Antibody Fv variants against an Ig-like domain of Brother of CDO

The target was an Ig-like C2-type domain of human Brother of CDO, a cell-surface co-receptor in Hedgehog signalling. The site on it combined a patch of aliphatic and threonine side chains on the β-strands with neighbouring loops that offered backbone groups and an acidic side chain.

Target sequence: PQVTVQPASTVQKPGGTVILGCVVEPPRMNVTWRLNGKELNGSDDALGVLITHGTLVITALNNHTVGRYQCVARMPAGAVASVPATVT

Starting Fv: VH: QVQLVQSGAEVKKPGASVKVSCKASGYTLTNYKIHWVRQAPGQGLEWMGYINPKYDITKYHQNFKDRVTMTRDTSISTAYMELSRLRSDDTAVYYCARLSTGLGGGFGFAYWGQGTTVTVSS VL: DIVMSQSPSSLSASVGDRVTITCKSSQSDGNNPHLSLFLAWYQQKPGKSPKLLIYWLDTLESGVPDRFSGSGSGTDFTLTISSLQPEDFATYYCQQSFNTYTFGQGTKLEIK

Modelled complex:
Amino acid sequence: PQVTVQPASTVQKPGGTVILGCVVEPPRMNVTWRLNGKELNGSDDALGVLITHGTLVITALNNHTVGRYQCVARMPAGAVASVPATVT
Amino acid sequence: QVQLVQSGAEVKKPGASVKVSCKASGYTLTNYKIHWVRQAPGQGLEWMGYINPKYDITKYHQNFKDRVTMTRDTSISTAYMELSRLRSDDTAVYYCARLSTGLGGGFGFAYWGQGTTVTVSS
Amino acid sequence: DIVMSQSPSSLSASVGDRVTITCKSSQSDGNNPHLSLFLAWYQQKPGKSPKLLIYWLDTLESGVPDRFSGSGSGTDFTLTISSLQPEDFATYYCQQSFNTYTFGQGTKLEIK
């Protein structure tokens, strides 16, 4: 698999919304997200992280959601991680 | 199954306060924000704010931030919305709501309380 | 705040008709290219809580009939009912949840 659109580093105020996009080839691959190297287990509304179709949304930025984000595309032969995007 | 059950109807005079409860069941309250939405008679839906019960963090729409307080009691899985200095145009049905679960969800309010009618009259 | 404007404010249609309802946001794609991703549609019958139909612009909520569909881009969004049924009498709301969770003013659909 290949990441064709990388998530972009973002600077945002506390409480602001952050949107990180990720496009992979081939399309509709199983895409997951990491924060600071730790894999996120899908959407977490209490944390304020919502994930769908390769898009990650931080609804209100806080001390728990700043850091380095990567999308990860997986296939049986291996996985490809995006360039890290720093969110501050 | 996920349910949000609200407290009963209230009749209040202008200048008073009202506190509406929203009891959550079928999930752990601290896993999701509780949003509050109101609807005046014959009018549309108006988002008031949310509480994040995990961190006790609130966000209020600026139209309400001077008068609304949202709280929670995690020991009884209940969220509260209190609106003070009531005016006649605060007469409305007040709903609590929660986002959907599962893959691809998270932006729509899939679960709603039954609504609490608050009537403010002199 | 983003203002969501629906049109028409009311309409009448017959069973079997194709119905479209539009929703326009006050904020363009140029200000936020992901704005369409925060679009949802709700159905509300008198005396009942709203029911989520569509979220994420065009994703049907579980249990919603496939005669409902959503579309749009930029500031212009559409809910379509492909073949109107008697149970579709209701008021429909769009919602934009970028920054705030703003609803449109509603479109009342009368079956006739």
């Amino acid at each position: 698999p290949q990441v064709t659109v990388q998530p972009a580093s973002t600077v945002q105020k506390p409480g602001g919304t952050v949107i990180l996009g990720c496009v992979v080839e081939p399309p509709r691959m199983n895409v997951t997200w990491r924060l600071n190297g730790k894999e996120l287990n899908g959407s977490d509304d209490a944390l304020g992280v919502l994930i769908t179709h390769g898009t990650l949304v931080i609804t209100a930025l806080n001390n728990h959601t700043v850091g380095r984000y990567q999308c990860v595309a997986r296939m049986p032969a291996g996985a490809v991680a995006s360039v890290p995007a720093t969110v501050t | 199954q996920v349910q949000l059950v609200q407290s009963g109807a209230e009749v209040k005079k202008p200048g008073a306060s009202v506190k509406v409860s929203c009891k959550a069941s079928g999930y752990t309250l601290t896993n999701y924000k509780i949003h509050w939405v109101r609807q005046a008679p014959g009018q549309g839906l108006e988002w008031m704010g949310y509480i994040n019960p995990k961190y006790d963090i609130t966000k209020y729409h600026q139209n309400f931030k001077d008068r609304v307080t949202m709280t929670r009691d995690t020991s009884i899985s209940t969220a509260y919305m209190e609106l003070s200095r009531l005016r006649s145009d605060d007469t409305a049905v007040y709903y609590c709501a929660r986002l959907s679960t599962g893959l691809g969800g998270g932006f729509g309010f899939a679960y709603w309380g039954q609504g609490t009618t608050v009537t403010v009259s002199s | 705040d983003i203002v969501m404007s629906q049109s028409p404010s009311s309409l009448s249609a017959s069973v079997g008709d194709r119905v479209t309802i539009t929703c326009k946001s006050s904020q363009s794609d140029g200000n936020n290219p992901h704005l369409s991703l925060f679009l949802a549609w709700y159905q509300q019958k008198p005396g009942k809580s709203p029911k989520l139909l569509i979220y994420w612009l065009d994703t049907l909520e579980s249990g919603v009939p496939d005669r409902f569909s959503g579309s749009g881009s930029g500031t212009d969004f559409t809910l379509t009912i492909s073949s109107l049924q008697p149970e579709d009498f209701a008021t429909y709301y769009c919602q934009q949840s970028f920054n705030t969770y703003t609803f449109g003013q509603g479109t009342k659909l009368e079956i006739k």

All structures and outcomes described here were computed, and none was measured in an experiment. Numbering is sequential along each chain and follows no antibody scheme. Antibody residues are marked VH or VL, and each variant was compared with its parent, the best design up to that point.

In the starting model, VH faced the target's loops. VH Tyr32, Lys33 and Leu99 gathered around target Asp45, while VH Asn31, Asn52 and Lys54 met target Ala46. The strand patch, including target Ile19, Leu50, Thr52 and Val57, was covered by VH Phe107 and by VL His34, Phe38 and Trp56.

1. VL H34F replaced a CDR-L1 histidine that rested against target Ile19. The mutation was predicted to be harmless but brought no gain, so the parent stayed. Phenylalanine made the same contact with Ile19, which suggests that either ring could cover this side chain and that the histidine's polar atoms mattered little.

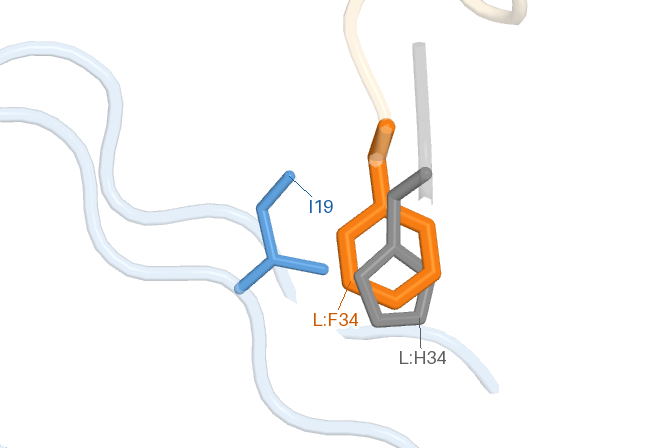
VL H34F beside target Ile19, with the old side chain in gray, the new one in orange and the target in blue. Each close-up shows one of several predicted models, with close polar atoms joined by dashes; the discussion ignores those that don't recur across predictions.

2. VL F38Y added a hydroxyl to a CDR-L1 ring that lay against target Ile19 and Val57. The modelled interface deteriorated, and the mutation was dropped. The variant could not be placed reliably on the target, so its contacts are unknown. A plausible reason is that the hydroxyl added length and polarity beside aliphatic side chains that cannot hydrogen-bond to it.

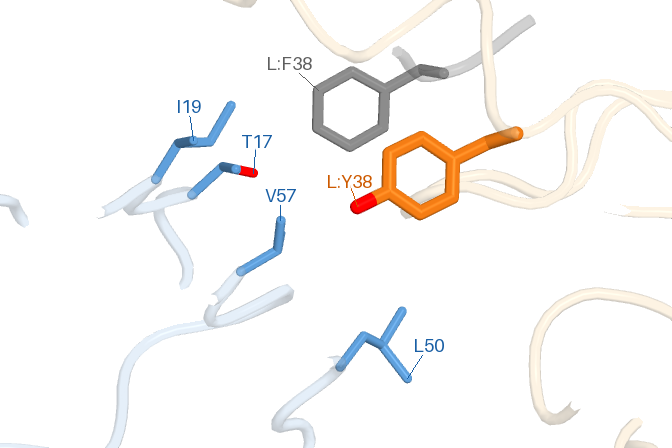
VL F38Y with target Thr17, Ile19, Leu50 and Val57.

3. VH N31W + VH Y55T changed a CDR-H1 asparagine, whose backbone hydrogen-bonded to that of target Ala46, and a CDR-H2 tyrosine that leaned on target His64. Together they were predicted to be harmful, and neither was kept. No dependable binding geometry emerged. Threonine may have been too short to reach His64, or tryptophan too bulky for its surroundings; this variant alone could not separate the two.

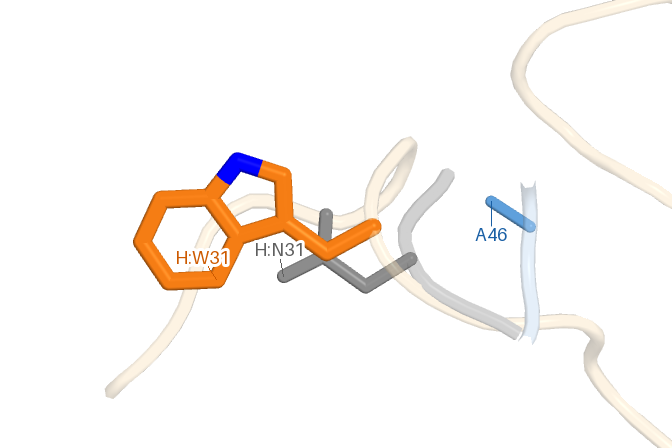
VH N31W near target Ala46.

4. VH Y50E + VL F98V altered a CDR-H2 tyrosine with no consistent target contact and a CDR-L3 phenylalanine that touched target Thr17. The parent was retained because the modelled interface deteriorated. With the variant's placement uncertain, any explanation is tentative. Valine would offer Thr17 less surface, while glutamate would put a charge where an aromatic ring may have supported the antibody's own loops.

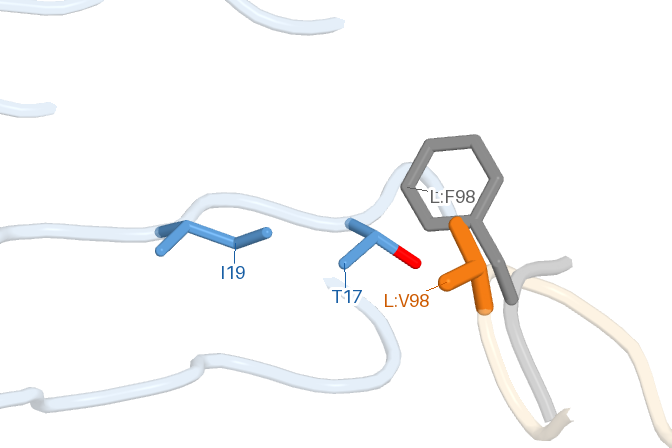
VL F98V with target Thr17 and Ile19, the variant superimposed on the parent's pose.

5. VH K33L swapped out a CDR-H1 lysine that formed a salt bridge with target Asp45, along with hydrogen bonds involving the backbone of each residue. This change was predicted to be harmful and was discarded. The model did not settle on a bound arrangement. Leucine has neither a charge nor a side-chain donor, so losing the pairing with Asp45 was the likely cause.

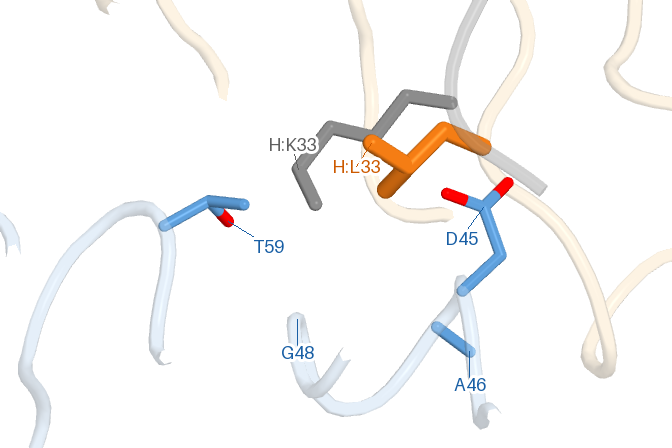
VH K33L among target Asp45, Ala46, Gly48 and Thr59.

6. VH L103R put arginine in place of a CDR-H3 leucine that had no lasting contact with the target. The modelled interface improved, and this variant became the parent. Arginine had no regular partner on the target either, so the contacts did not explain the gain. Possibly a charged residue suited this part of the loop better than a hydrophobic one.

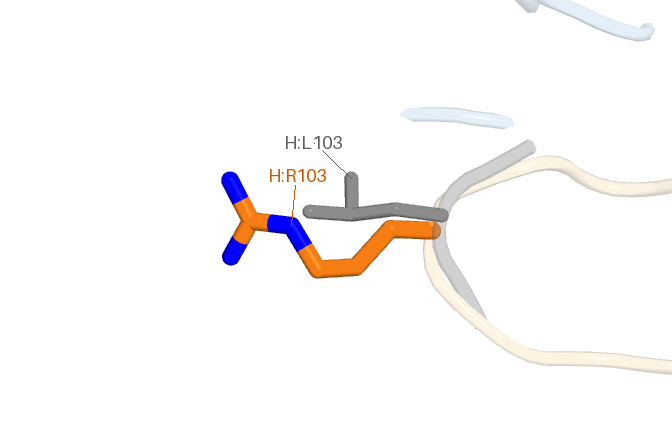
VH L103R, with no target residue near enough to be drawn.

7. VH N31M changed the asparagine whose main chain was hydrogen-bonded to that of target Ala46. The prediction was essentially unchanged, and asparagine stayed. Methionine preserved the same bond, as might be expected for an interaction that does not use the side chain.

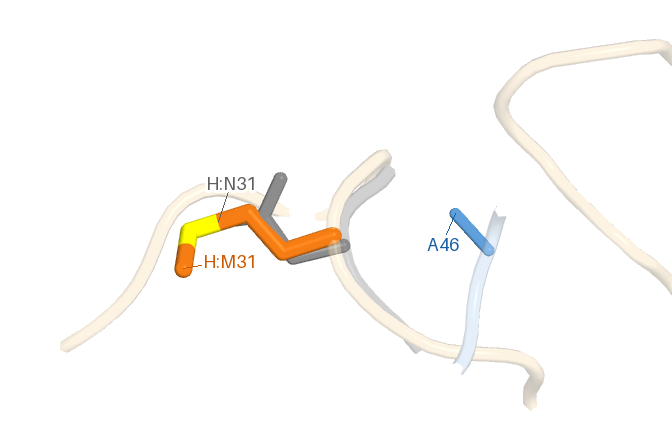
VH N31M next to target Ala46.

8. VH K33D + VH Y55Q replaced both the lysine paired with target Asp45 and the tyrosine lying against target His64. The modelled interface deteriorated sharply, and the pair was rejected. No trustworthy contacts could be read from the variant. Aspartate would turn the attraction to Asp45 into repulsion, which could explain a heavier loss than with leucine, although removal of the tyrosine ring may have contributed.

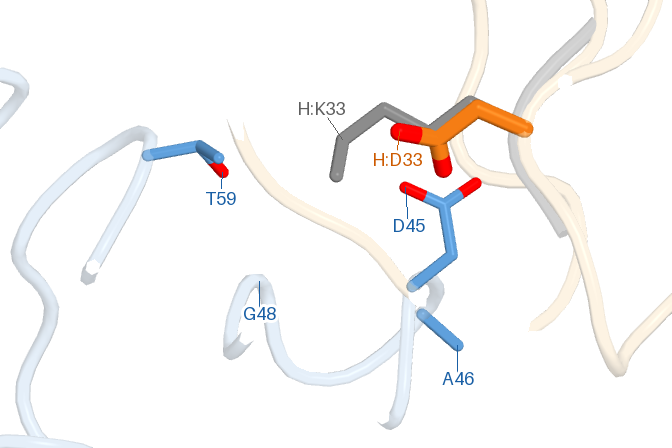
VH K33D with target Asp45, Ala46, Gly48 and Thr59, the variant overlaid on the parent's pose.

9. VH F107L shrank a CDR-H3 residue that covered target Leu50 and Val57. It was predicted to be harmless, with no advantage that would displace the parent. Leucine kept the contact with Leu50 and lost the one with Val57. Apparently neither an aromatic ring nor a reach to Val57 was required at this position.

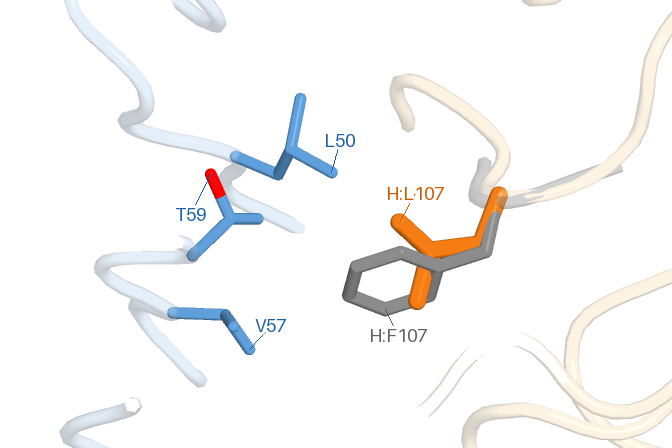
VH F107L with target Leu50, Val57 and Thr59.

10. VL T59R lengthened a CDR-L2 residue that only grazed target His53. The modelled interface held about level, so threonine remained. Arginine did lie against His53 and hydrogen-bond to it. The cost of ordering and partly desolvating a long, charged side chain may have cancelled that benefit, a reminder that an added contact need not make a better design.

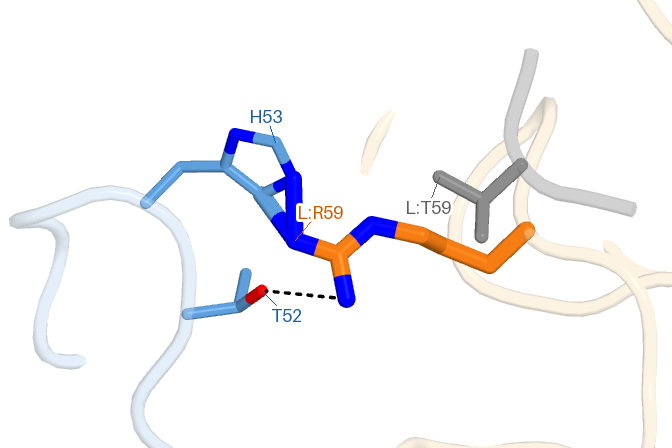
VL T59R beside target Thr52 and His53.

11. VH L99P + VL L37I changed two lightly engaged leucines. In this parent, the first, in CDR-H3, brushed target Asp45 and Leu50, and the second, in CDR-L1, just reached target Thr55. The combination was predicted to be harmful and was set aside. Its position on the target was poorly defined, and such light contacts hardly accounted for the loss. Proline at the base of CDR-H3, or a β-branched residue in CDR-L1, may have disturbed a loop's shape.

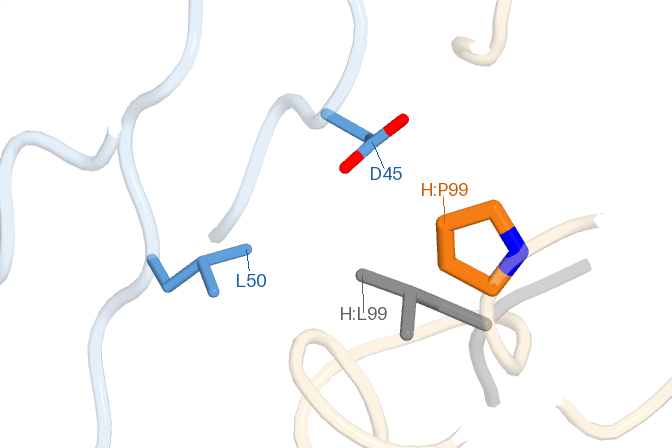
VH L99P with target Asp45 and Leu50.

12. VH N31W, this time alone, placed tryptophan at the position that shared a backbone hydrogen bond with target Ala46. It made no appreciable difference to the prediction and was not carried forward. The bond survived, as it had with methionine. This pointed to VH Y55T as the likelier source of harm in variant 3, although that mutation was never tested alone and the parent had since changed.

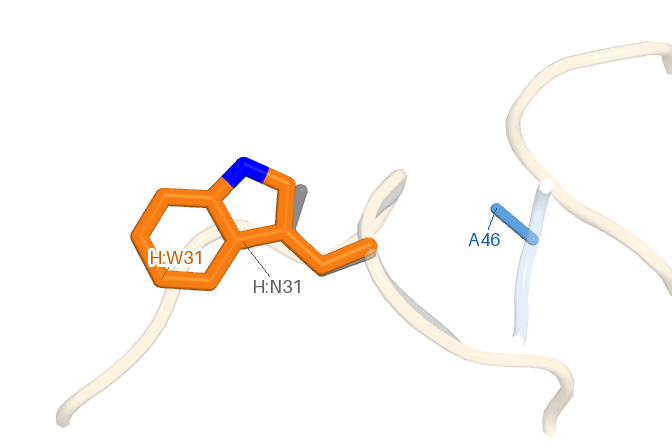
VH N31W alongside target Ala46.

13. VH K33F + VH L99D replaced the salt-bridge partner of target Asp45 and the leucine that skimmed target Asp45 and Leu50. With both in place the modelled interface deteriorated, and the parent stood. The bound geometry was too uncertain to interpret. Removing a positive charge and adding a negative one near Asp45 probably made the region less welcoming to it, but the blame could not be divided.

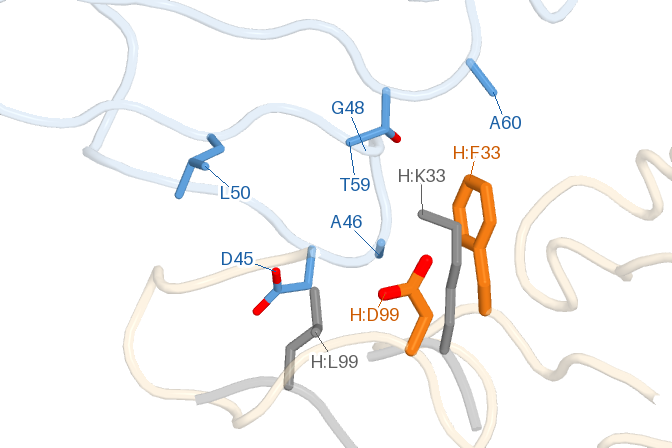
VH K33F + VH L99D with target Asp45, Ala46, Gly48, Leu50, Thr59 and Ala60.

14. VL F38L put a smaller aliphatic side chain in place of the ring that contacted target Ile19 and Val57. The mutation was predicted to be helpful and joined VH L103R in the parent. Leucine kept both contacts, and others appeared elsewhere: VH Lys59 hydrogen-bonded to the backbone of target Gly15, VL Trp56 reached target Val57, and VL Phe98 reached target Ile19. Taken with the tyrosine result, this suggests that a compact, nonpolar residue let the surrounding loops sit closer to the strands.

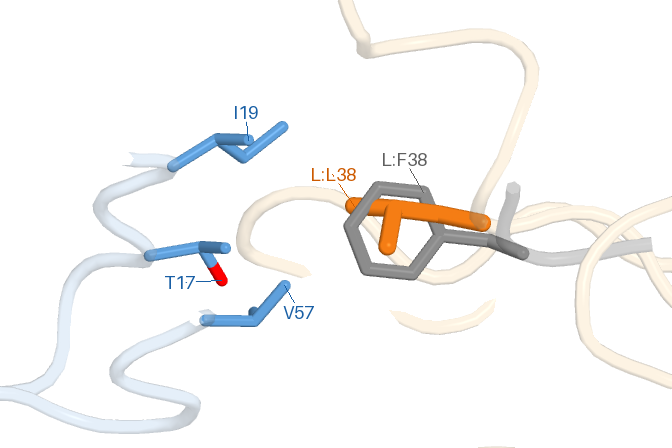
VL F38L with target Thr17, Ile19 and Val57.

15. VH F107P + VL L35R changed the CDR-H3 phenylalanine, which in this parent contacted target Leu50, Val57 and Thr59, and a CDR-L1 leucine in marginal contact with target Ile19. The modelled interface improved, and both were kept. Proline touched only Leu50, while the new arginine settled against Ile19. In addition, VH Leu99 closed onto target Leu50, and VH Arg103 met target Gly42 and formed a main-chain hydrogen bond with target Ser43. Proline may have reshaped CDR-H3, and arginine's aliphatic stem may have covered Ile19 better, but neither mutation could be credited separately.

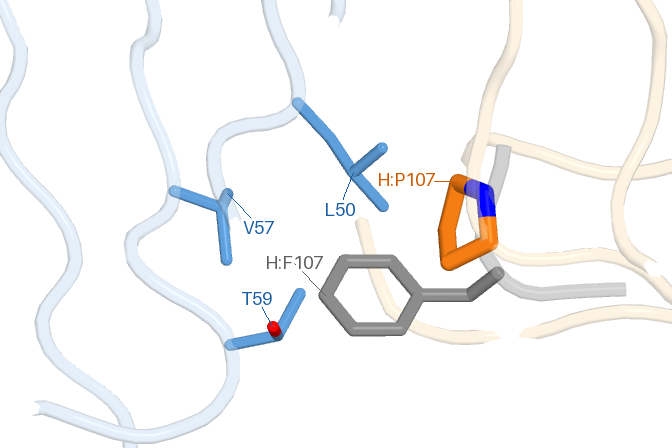
VH F107P with target Leu50, Val57 and Thr59.

The best design overall was variant 15, carrying VH L103R + VH F107P + VL L35R + VL F38L. Its modelled interface was greatly improved over the start, though predicted with only moderate confidence.

Final Fv: VH: QVQLVQSGAEVKKPGASVKVSCKASGYTLTNYKIHWVRQAPGQGLEWMGYINPKYDITKYHQNFKDRVTMTRDTSISTAYMELSRLRSDDTAVYYCARLSTGRGGGPGFAYWGQGTTVTVSS VL: DIVMSQSPSSLSASVGDRVTITCKSSQSDGNNPHRSLLLAWYQQKPGKSPKLLIYWLDTLESGVPDRFSGSGSGTDFTLTISSLQPEDFATYYCQQSFNTYTFGQGTKLEIK

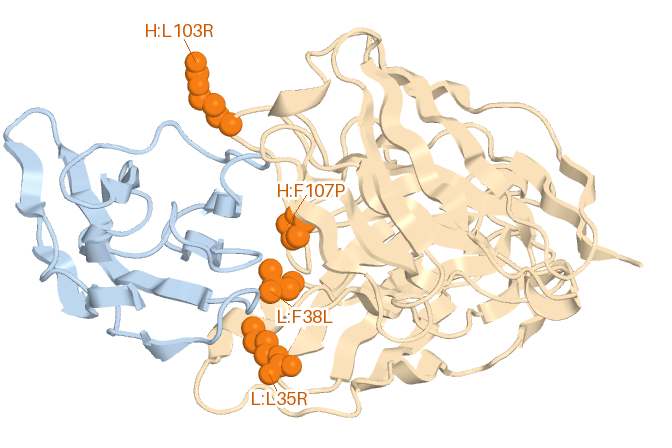
The final complex, with the target in pale blue, the Fv in pale orange and the side chains that differ from the start as orange spheres.

On the loop side of this target, the predictions favored lysine at VH 33 to pair with target Asp45, with VH Tyr32 and Leu99 alongside. VH 31 bonded through its backbone and tolerated larger side chains, whereas indirect evidence favored keeping VH Tyr55 against target His64. Arginine was preferred to leucine at VH 103, and in the final model it engaged target Asn41, Gly42 and Ser43.

On the strands, the predictions favored nonpolar cover for target Ile19, Leu50 and Val57 without excess bulk. Leucine did best of the residues tried at VL 38, supported by VL Trp56 and Phe98. Either histidine or phenylalanine served at VL 34. VH 107 needed no aromatic ring, and proline there did well in company with arginine at VL 35.

The predictions argued against losing or reversing the positive charge facing target Asp45, and against tyrosine at VL 38. Proline or aspartate at VH 99, glutamate at VH 50, isoleucine at VL 37 and valine at VL 98 also warranted caution, although each was seen only as half of a harmful pair.